A lone tyrosine, able both to pack against nonpolar side chains and to form hydrogen bonds, stood out in an otherwise largely polar and charged site on the target, an Rrf2 family transcriptional regulator from Actinomycetota.

The target had this sequence: MWITRKTDYATRAVLALAIHGAESLSVHELVDRIQVPSSYLEQIMSQLRSAGIVRSERGPKGGYRLNHPPEEITLERVVRLFQGPLAPIECATRNMPASCPMEVGCTLRSTWEEVRDATIAILERTDFATLAARAGGSWTAATKTGTRRRRTTAAPAAKG

The starting design, a helical minibinder of 67 residues, read: MRRNLTEAEAQRYNDEQMDEHPEESERAMEAILARLKRENPGFSLSDPADMAEYQQEIADYMLDNRQ

Predicted starting complex, target first:
Amino acid sequence: MWITRKTDYATRAVLALAIHGAESLSVHELVDRIQVPSSYLEQIMSQLRSAGIVRSERGPKGGYRLNHPPEEITLERVVRLFQGPLAPIECATRNMPASCPMEVGCTLRSTWEEVRDATIAILERTDFATLAARAGGSWTAATKTGTRRRRTTAAPAAKG
Amino acid sequence: MRRNLTEAEAQRYNDEQMDEHPEESERAMEAILARLKRENPGFSLSDPADMAEYQQEIADYMLDNRQ
Repeated sequence: MWITRKTDYATRAVLALAIHGAESLSVHELVDRIQVPSSYLEQIMSQLRSAGIVRSERGPKGGYRLNHPPEEITLERVVRLFQGPLAPIECATRNMPASCPMEVGCTLRSTWEEVRDATIAILERTDFATLAARAGGSWTAATKTGTRRRRTTAAPAAKG
Repeated sequence: MRRNLTEAEAQRYNDEQMDEHPEESERAMEAILARLKRENPGFSLSDPADMAEYQQEIADYMLDNRQ
């Protein structure tokens, strides 16, 4: 898998908070929405808080909320925190390009750099407000006992 | 295999184990966090040293139990 499980879970958590809005979600409420193992989610939320992406709140309605407006949080910011380098190959690594014995005259490296740059550009221009708006107000994990509920801004799957 | 893993190596190994063995990894993470908090009531994943200790403990456990 190109994107690691940790990166996938972290982006799920930030998106769930963006969809929920200005109020906090507890770890348990997040687990219910995105189906991430609770103890792993605690690690992920701690790391997101340390990076300043989320904040924790105390009290009976405590939990986590975004620390910035969702339009200010890029997908690239979250992905880079957990995924590490985004280059498809070491010699295209932006900060510390690996030494390559074929470097002189290599015409492949520039194409791999273009792939890296295109990936970064997509992630940088994608913010969590845009992702939340595309979701249409609800996004939750499917359950073993039933179909995932859908919010209706399109043809309804079920009427309540 | 007990190793002298750096913090980054332990995190990478543990994340790989979560990808490959999610139920075992989750069980280990839960049990180890509970033990560390019991042994040190001030233990917090917000503290970088505590996070590093937690990651090392998880890695050691997973290495021992994958034999």

All structures and changes in binding described here were predicted by computation, and none was measured.

At the outset, the binder's first helix lay against target Arg5, Lys6 and Tyr40, and its second against Pro37 and Tyr40. The following loop reached target Gln43, Ser46 and Arg49, and the third helix also met Gln43. Each design was made from the running best, initially this starting sequence, and compared with it. All mutations were in the binder.

The first design carried D19S. Binder Asp19, in the first helix, had formed a salt bridge and backbone hydrogen bonds with target Arg5. Predicted affinity fell sharply, and the complex could not be modelled reliably. Serine is shorter than aspartate and uncharged, so it probably could not hold the arginine in the same way.

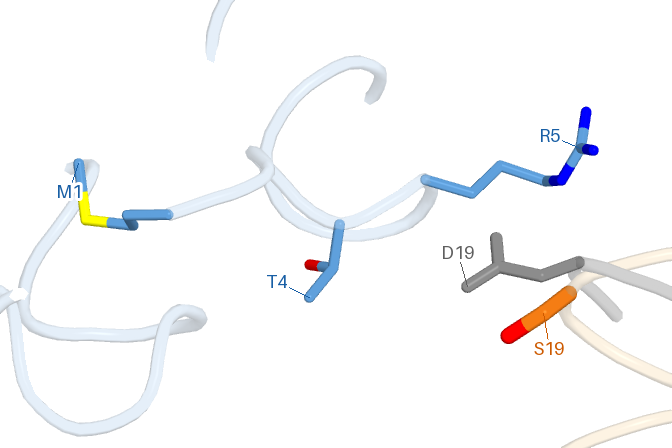
D19S beside target Thr4 and Arg5, with the old side chain in gray, the new one in orange and target residues in blue. Each close-up shows one of several predicted models, with close polar atoms joined by dashes; the text counts only contacts that most of the models share.

D15Y, E26L and M29L were introduced together. Binder Asp15 had made a salt bridge with target Lys6 and a hydrogen bond to Tyr40, while binder Glu26 and Met29, in the second helix, had rested on target Pro37 and Tyr40 respectively. A large fall in predicted affinity followed, with no dependable binding geometry. Replacing the lysine's acidic partner with a bulky ring was a plausible cause, although the three effects could not be separated.

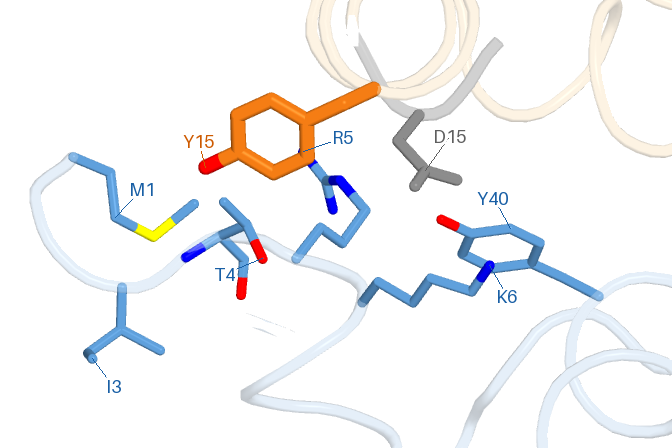
D15Y, superimposed on the earlier design's pose, near target Arg5, Lys6 and Tyr40.

The next design paired E30R with S46T. Binder Glu30, in the second helix, had only grazed target Ser39, and binder Ser46, in the loop, had hydrogen-bonded to target Arg49. Predicted affinity fell, and the binder's placement became uncertain. Either the charge reversal or the branched threonine in the loop may have been responsible.

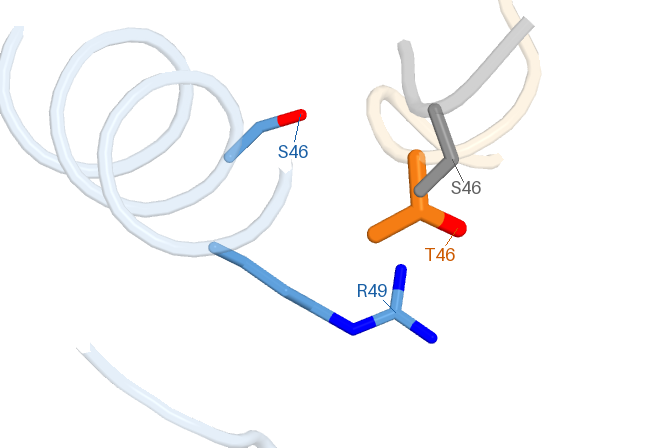
Binder mutation S46T alongside target Ser46 and Arg49.

D19R replaced the binder aspartate that paired with target Arg5 by another arginine. Predicted affinity dropped steeply. No convincing complex emerged, but repulsion between the two arginines would be expected, and the result agreed with D19S in suggesting a need for the carboxylate.

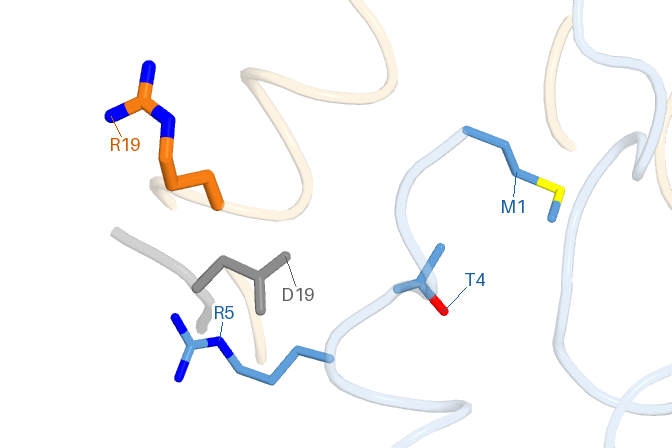
D19R next to target Thr4 and Arg5.

In E30N, the binder glutamate that brushed target Ser39 became a shorter, neutral amide. Predicted affinity was essentially unchanged, and the mutation was not kept. Asn30 hydrogen-bonded to target Ser39, and binder Leu45 gained packing against target Glu42. An exposed hydrogen bond may have offered little more than the bonds to water that it replaced.

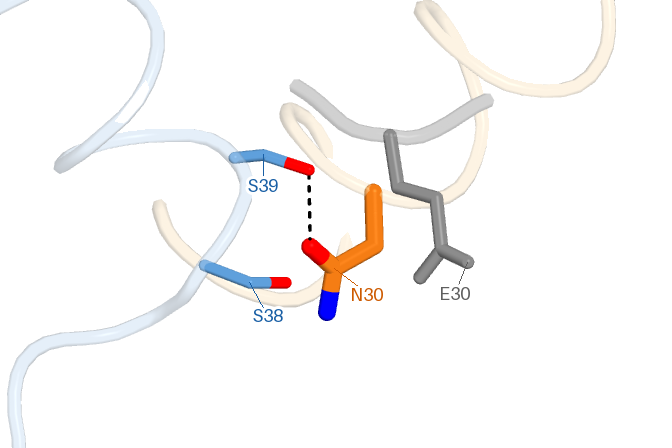
E30N with target Ser38 and Ser39.

D19N and L45Q altered opposite sides of the interface. Binder Asp19 had engaged target Arg5, while Leu45 in the binder's loop had lain against target Gln43 and made a backbone hydrogen bond with target Ser46. The pair lowered predicted affinity greatly and left the pose unresolved. Asparagine preserves the shape of aspartate without its charge, and glutamine makes a nonpolar contact polar, so both could have contributed.

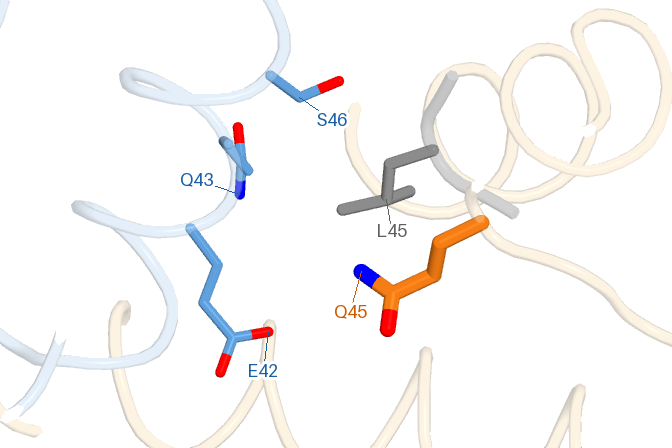
L45Q, overlaid on the earlier design's pose, with target Glu42, Gln43 and Ser46.

L45H and Y54V changed binder residues in the loop and third helix that had both leaned on target Gln43. There was a fall in predicted affinity, and no trustworthy structure to examine. A more polar histidine and a much smaller valine may have covered the glutamine less well.

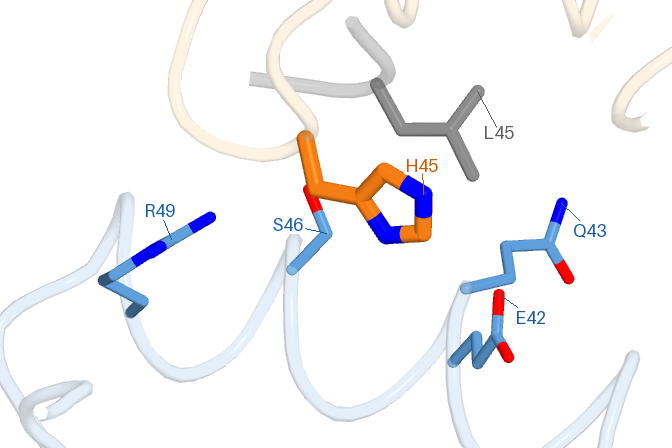
L45H near target Glu42, Gln43, Ser46 and Arg49.

Another design combined M29L and M51T. Binder Met29 had packed against target Tyr40, whereas Met51, in the binder's third helix, had only skimmed target Gln43, Ser46 and Gln47. Predicted affinity declined, and the arrangement of the chains was left in doubt. Flexible methionines perhaps fitted these surfaces better than branched replacements, though neither mutation was tested alone.

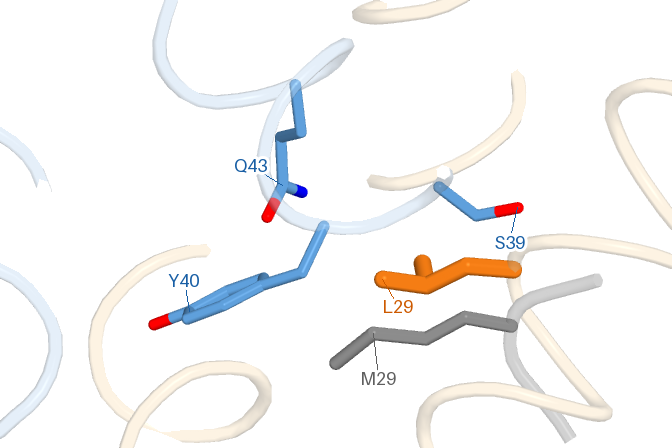
M29L beside target Ser39, Tyr40 and Gln43.

Q55L put leucine in the third helix where binder Gln55 had hydrogen-bonded to target Gln43. Predicted affinity rose sharply, and this design became the running best. Leu55 packed against Gln43, and binder Leu45 now also lay on target Glu42. Glutamine has a nonpolar stem beneath its amide, and covering it may have been worth more than the lost hydrogen bond. Leucine's preference for helices could also have helped.

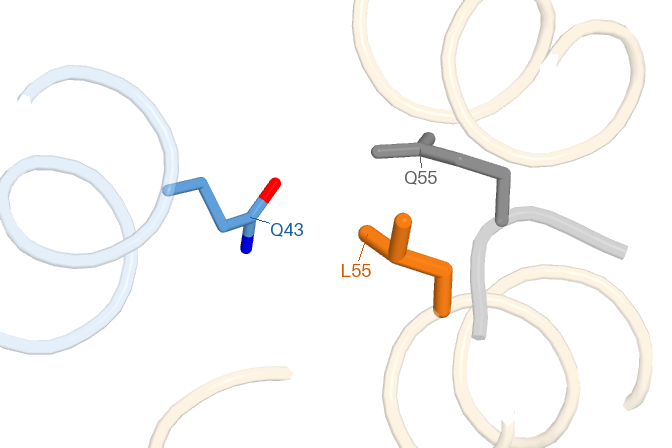
Q55L and target Gln43.

Q11E, S25A and S46D were then added to the Leu55 design. Binder Gln11, in the first helix, had hydrogen-bonded to target Gln43 and rested on Gln47. Binder Ser25 had no lasting contact, and binder Ser46 by now only grazed target Arg49. Predicted affinity rose, and all three mutations were carried forward. Glu11 formed a salt bridge with target Lys6 and a hydrogen bond to Gln47, while Asp46 formed a salt bridge with target Arg49 and hydrogen-bonded to target Ser46. Binder Leu33 also settled onto target Ser39 and Glu42, and binder Lys37 paired with that glutamate, although Leu55 lost its packing on target Gln43. Matching acids to the target's basic residues was the likely benefit, but this design alone could not apportion it.

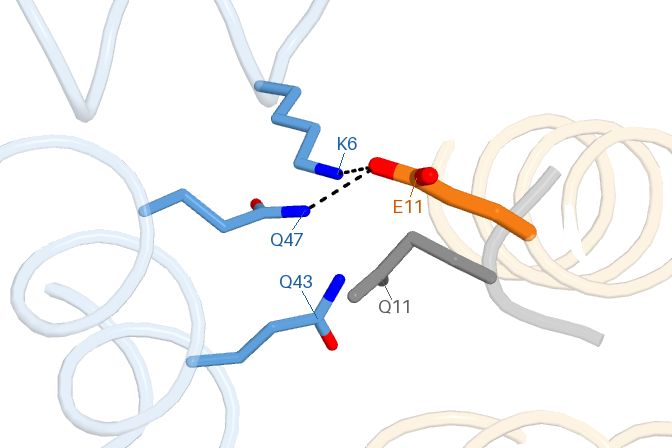
Q11E with target Lys6, Gln43 and Gln47.

E11R, D19K and L45A came next. In the running best, binder Glu11 engaged target Lys6 and Gln47, Asp19 bonded to the backbone of target Arg5, and Leu45 covered target Glu42 and Gln43. Predicted affinity fell a long way, and no reliable pose was found. The design placed positive charges near an already basic patch and removed most of a packing side chain, any of which could have been costly.

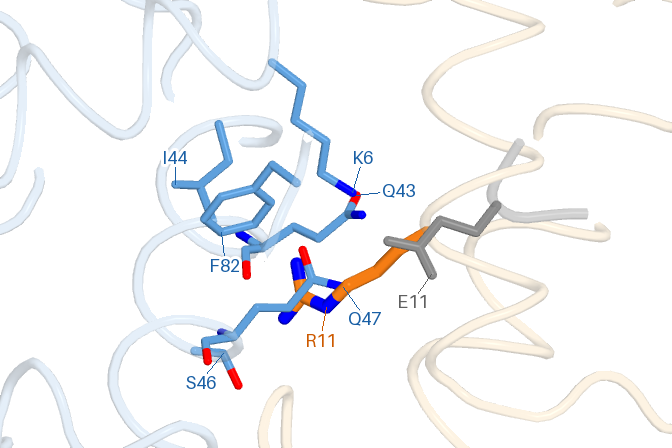
E11R, placed on the earlier design's pose, near target Lys6, Gln43 and Gln47.

D46S restored the original serine where binder Asp46 had contacted target Ser46 and Arg49. This reversion caused a large drop in predicted affinity. The serine made no persistent contact, and packing was lost between binder Leu33 and target Glu42 and between binder Leu45 and target Gln43, though binder Asp19 gained contact with target Thr4. The single mutation isolated the importance of Asp46, whose salt bridge probably helped seat the neighbouring nonpolar residues.

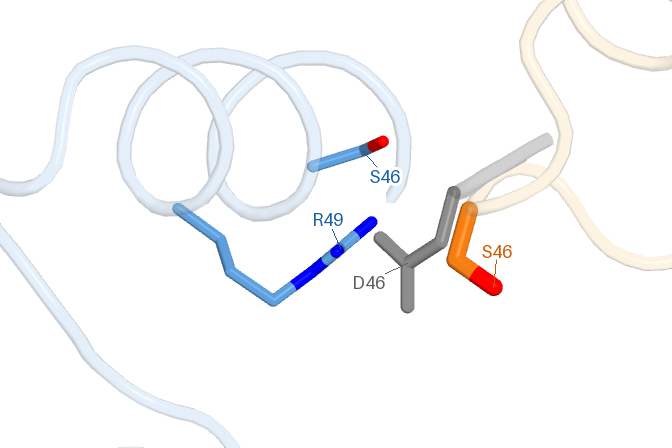
Binder mutation D46S beside target Ser46 and Arg49.

D15S, M29Y and L55K changed one residue in each helix. Binder Asp15 had held target Lys6 and Tyr40, Met29 had lain on the same tyrosine, and Leu55 had been in marginal contact with target Gln43. Predicted affinity was much reduced. Ser15 and Lys55 scarcely reached the target. Tyr29 kept the packing on target Tyr40 and hydrogen-bonded to Gln43, but binder Tyr54 no longer packed on that glutamine. Loss of the Asp15 salt bridge was a reasonable suspect, consistent with the design containing D15Y, yet both designs also changed Met29.

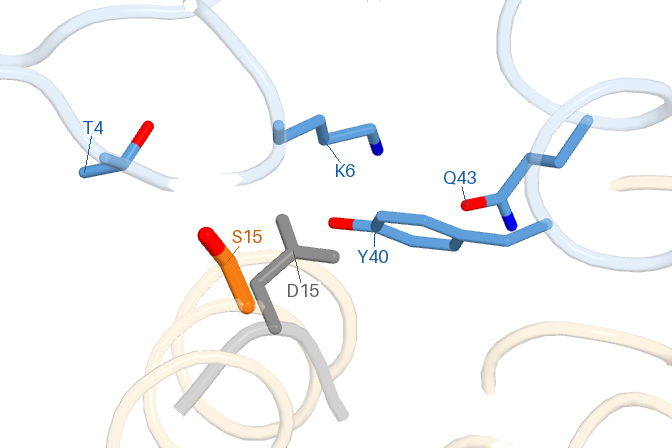
D15S among target Thr4, Lys6, Tyr40 and Gln43.

L45Y enlarged the loop leucine that covered target Glu42 and Gln43 and made a backbone hydrogen bond with target Ser46. The result was a steep fall in predicted affinity. Tyr45 retained only the packing on Glu42, while binder Leu33 lost its packing and binder Lys37 its salt bridge. The ring appeared too large for this position and may have pushed the second helix away from the target.

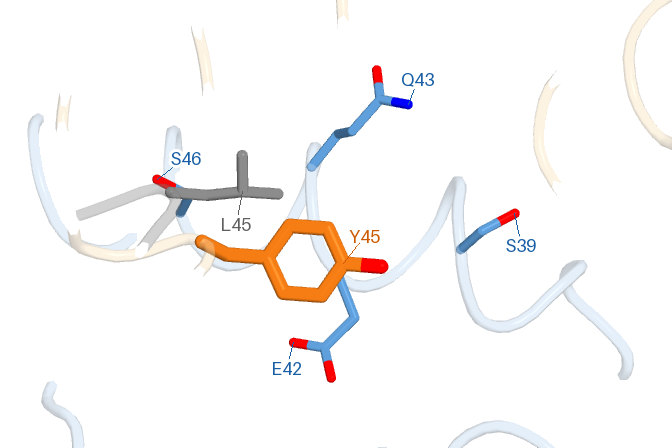
L45Y with target Ser39, Glu42, Gln43 and Ser46.

D19S was next combined with K37Q and Y54K. The original binder residues had supplied, respectively, a hydrogen bond to the backbone of target Arg5, a salt bridge with Glu42 and packing against Gln43. Predicted affinity fell heavily, and the binder could not be placed with confidence. D19S alone had done similar harm to the starting design and might have sufficed here, leaving the cost of the other two unknown.

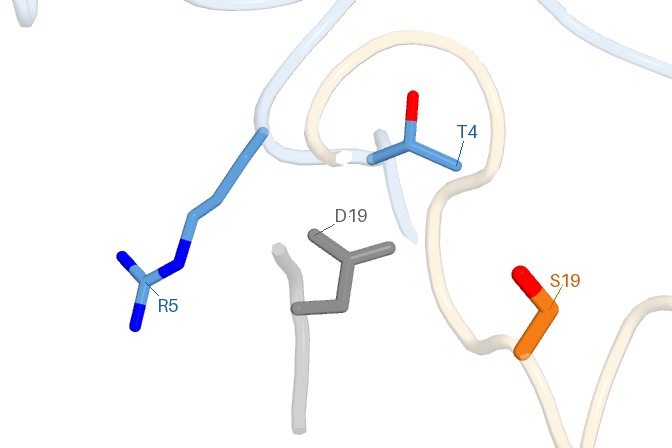
D19S, mapped onto the earlier design's pose, beside target Thr4 and Arg5.

Q56R and E57L changed adjacent residues of the binder's third helix, neither in sustained contact with the target. Predicted affinity rose, and the pair joined the running best. Arg56 and Leu57 made no sustained contact either, so the interface did not explain the gain. An effect on the helix itself or on overall charge was possible.

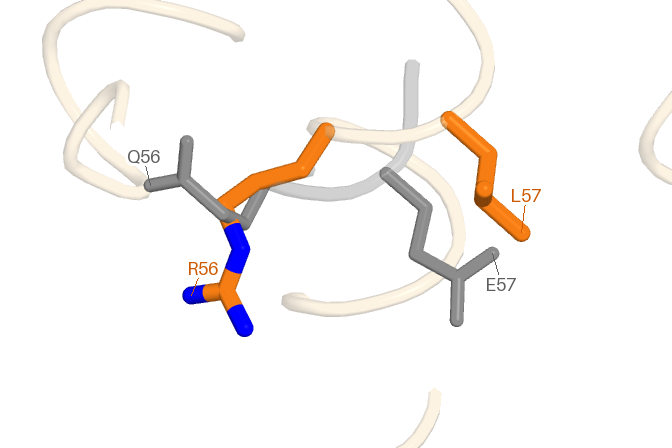
Q56R and E57L, with no target residue near enough to be drawn.

E11Y substituted an aromatic ring for the binder glutamate that paired with target Lys6 and hydrogen-bonded to Gln47. Predicted affinity ended far below that of the running best. Tyr11 lay against Gln47 but made neither polar interaction. Nearby, binder Met18 lost its packing on target Arg5 and gained it on Pro37, and binder Asp19 exchanged its packing and its bond to the Arg5 backbone for a salt bridge. The new contacts apparently could not offset the lost charge pair and the disturbance along the first helix.

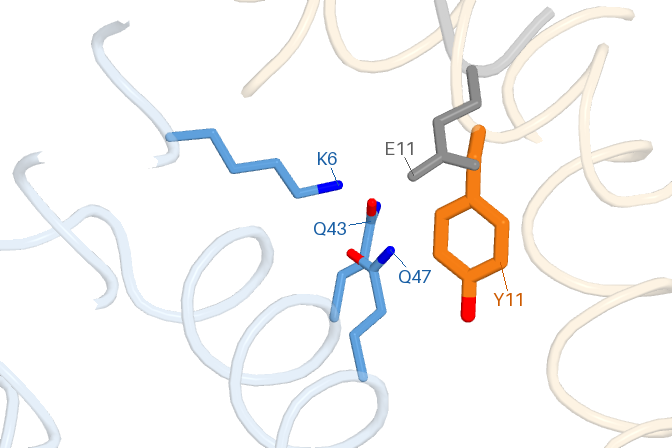
E11Y near target Lys6, Gln43 and Gln47.

E26Y and E30L replaced two glutamates in the binder's second helix, of which Glu26 had rested on target Pro37 and Glu30 had lightly touched target Ser39. Predicted affinity fell sharply, with no well-defined complex. Since E30N had earlier removed a charge without penalty, the change at position 26 or the nonpolar leucine at 30 seemed a likelier cause than loss of the Glu30 charge alone.

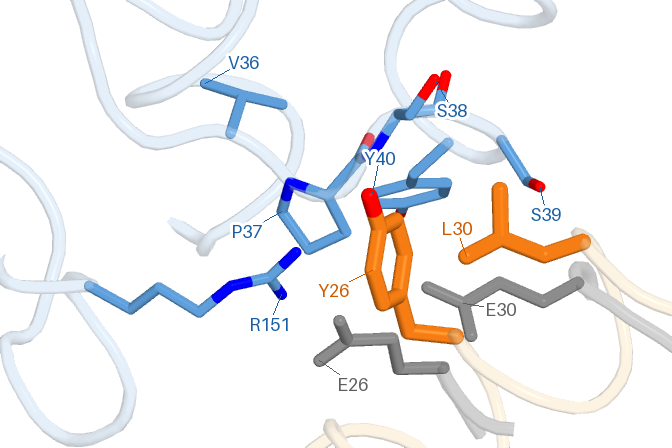
E26Y and E30L, superimposed on the earlier design's pose, near target Pro37, Ser38, Ser39 and Tyr40.

The best design overall carried Q11E, S25A, S46D, Q55L, Q56R and E57L. Its predicted affinity was far above that of the starting design, and its interface was modelled with confidence.

Its sequence was: MRRNLTEAEAERYNDEQMDEHPEEAERAMEAILARLKRENPGFSLDDPADMAEYLRLIADYMLDNRQ

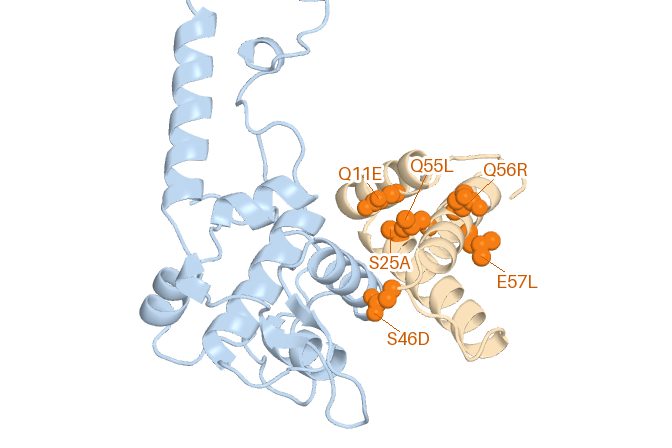
The whole final complex, with the target in pale blue, the binder in pale orange and side chains that differ from the start as orange spheres.

Taken together, the predictions favored acidic binder residues facing the target's basic ones: Glu11 and Asp15 at target Lys6, Asp19 at target Arg5 and its backbone, and Asp46 at target Arg49. Single mutations supported this at positions 11, 19 and 46, whereas the evidence for Asp15 came only from combinations. Between these polar anchors, the preferred binder laid Met18 and Met29 on target Tyr40, gathered Leu45, Met51 and Tyr54 around target Gln43, and met target Glu42 with Leu33 and Lys37. Of these, only Leu45 was tested alone, and a medium-sized aliphatic side chain appeared to suit that position. Leucine was also favored over glutamine at binder position 55, even though its direct packing did not persist.

The predictions argued against neutralizing or reversing the acidic anchors, placing tyrosine at binder position 11 or 45, and replacing Glu26 and Glu30 together with hydrophobic residues. They favored complementary charges at both ends of the site, with snug, mostly nonpolar packing over target Tyr40 and Gln43 in between.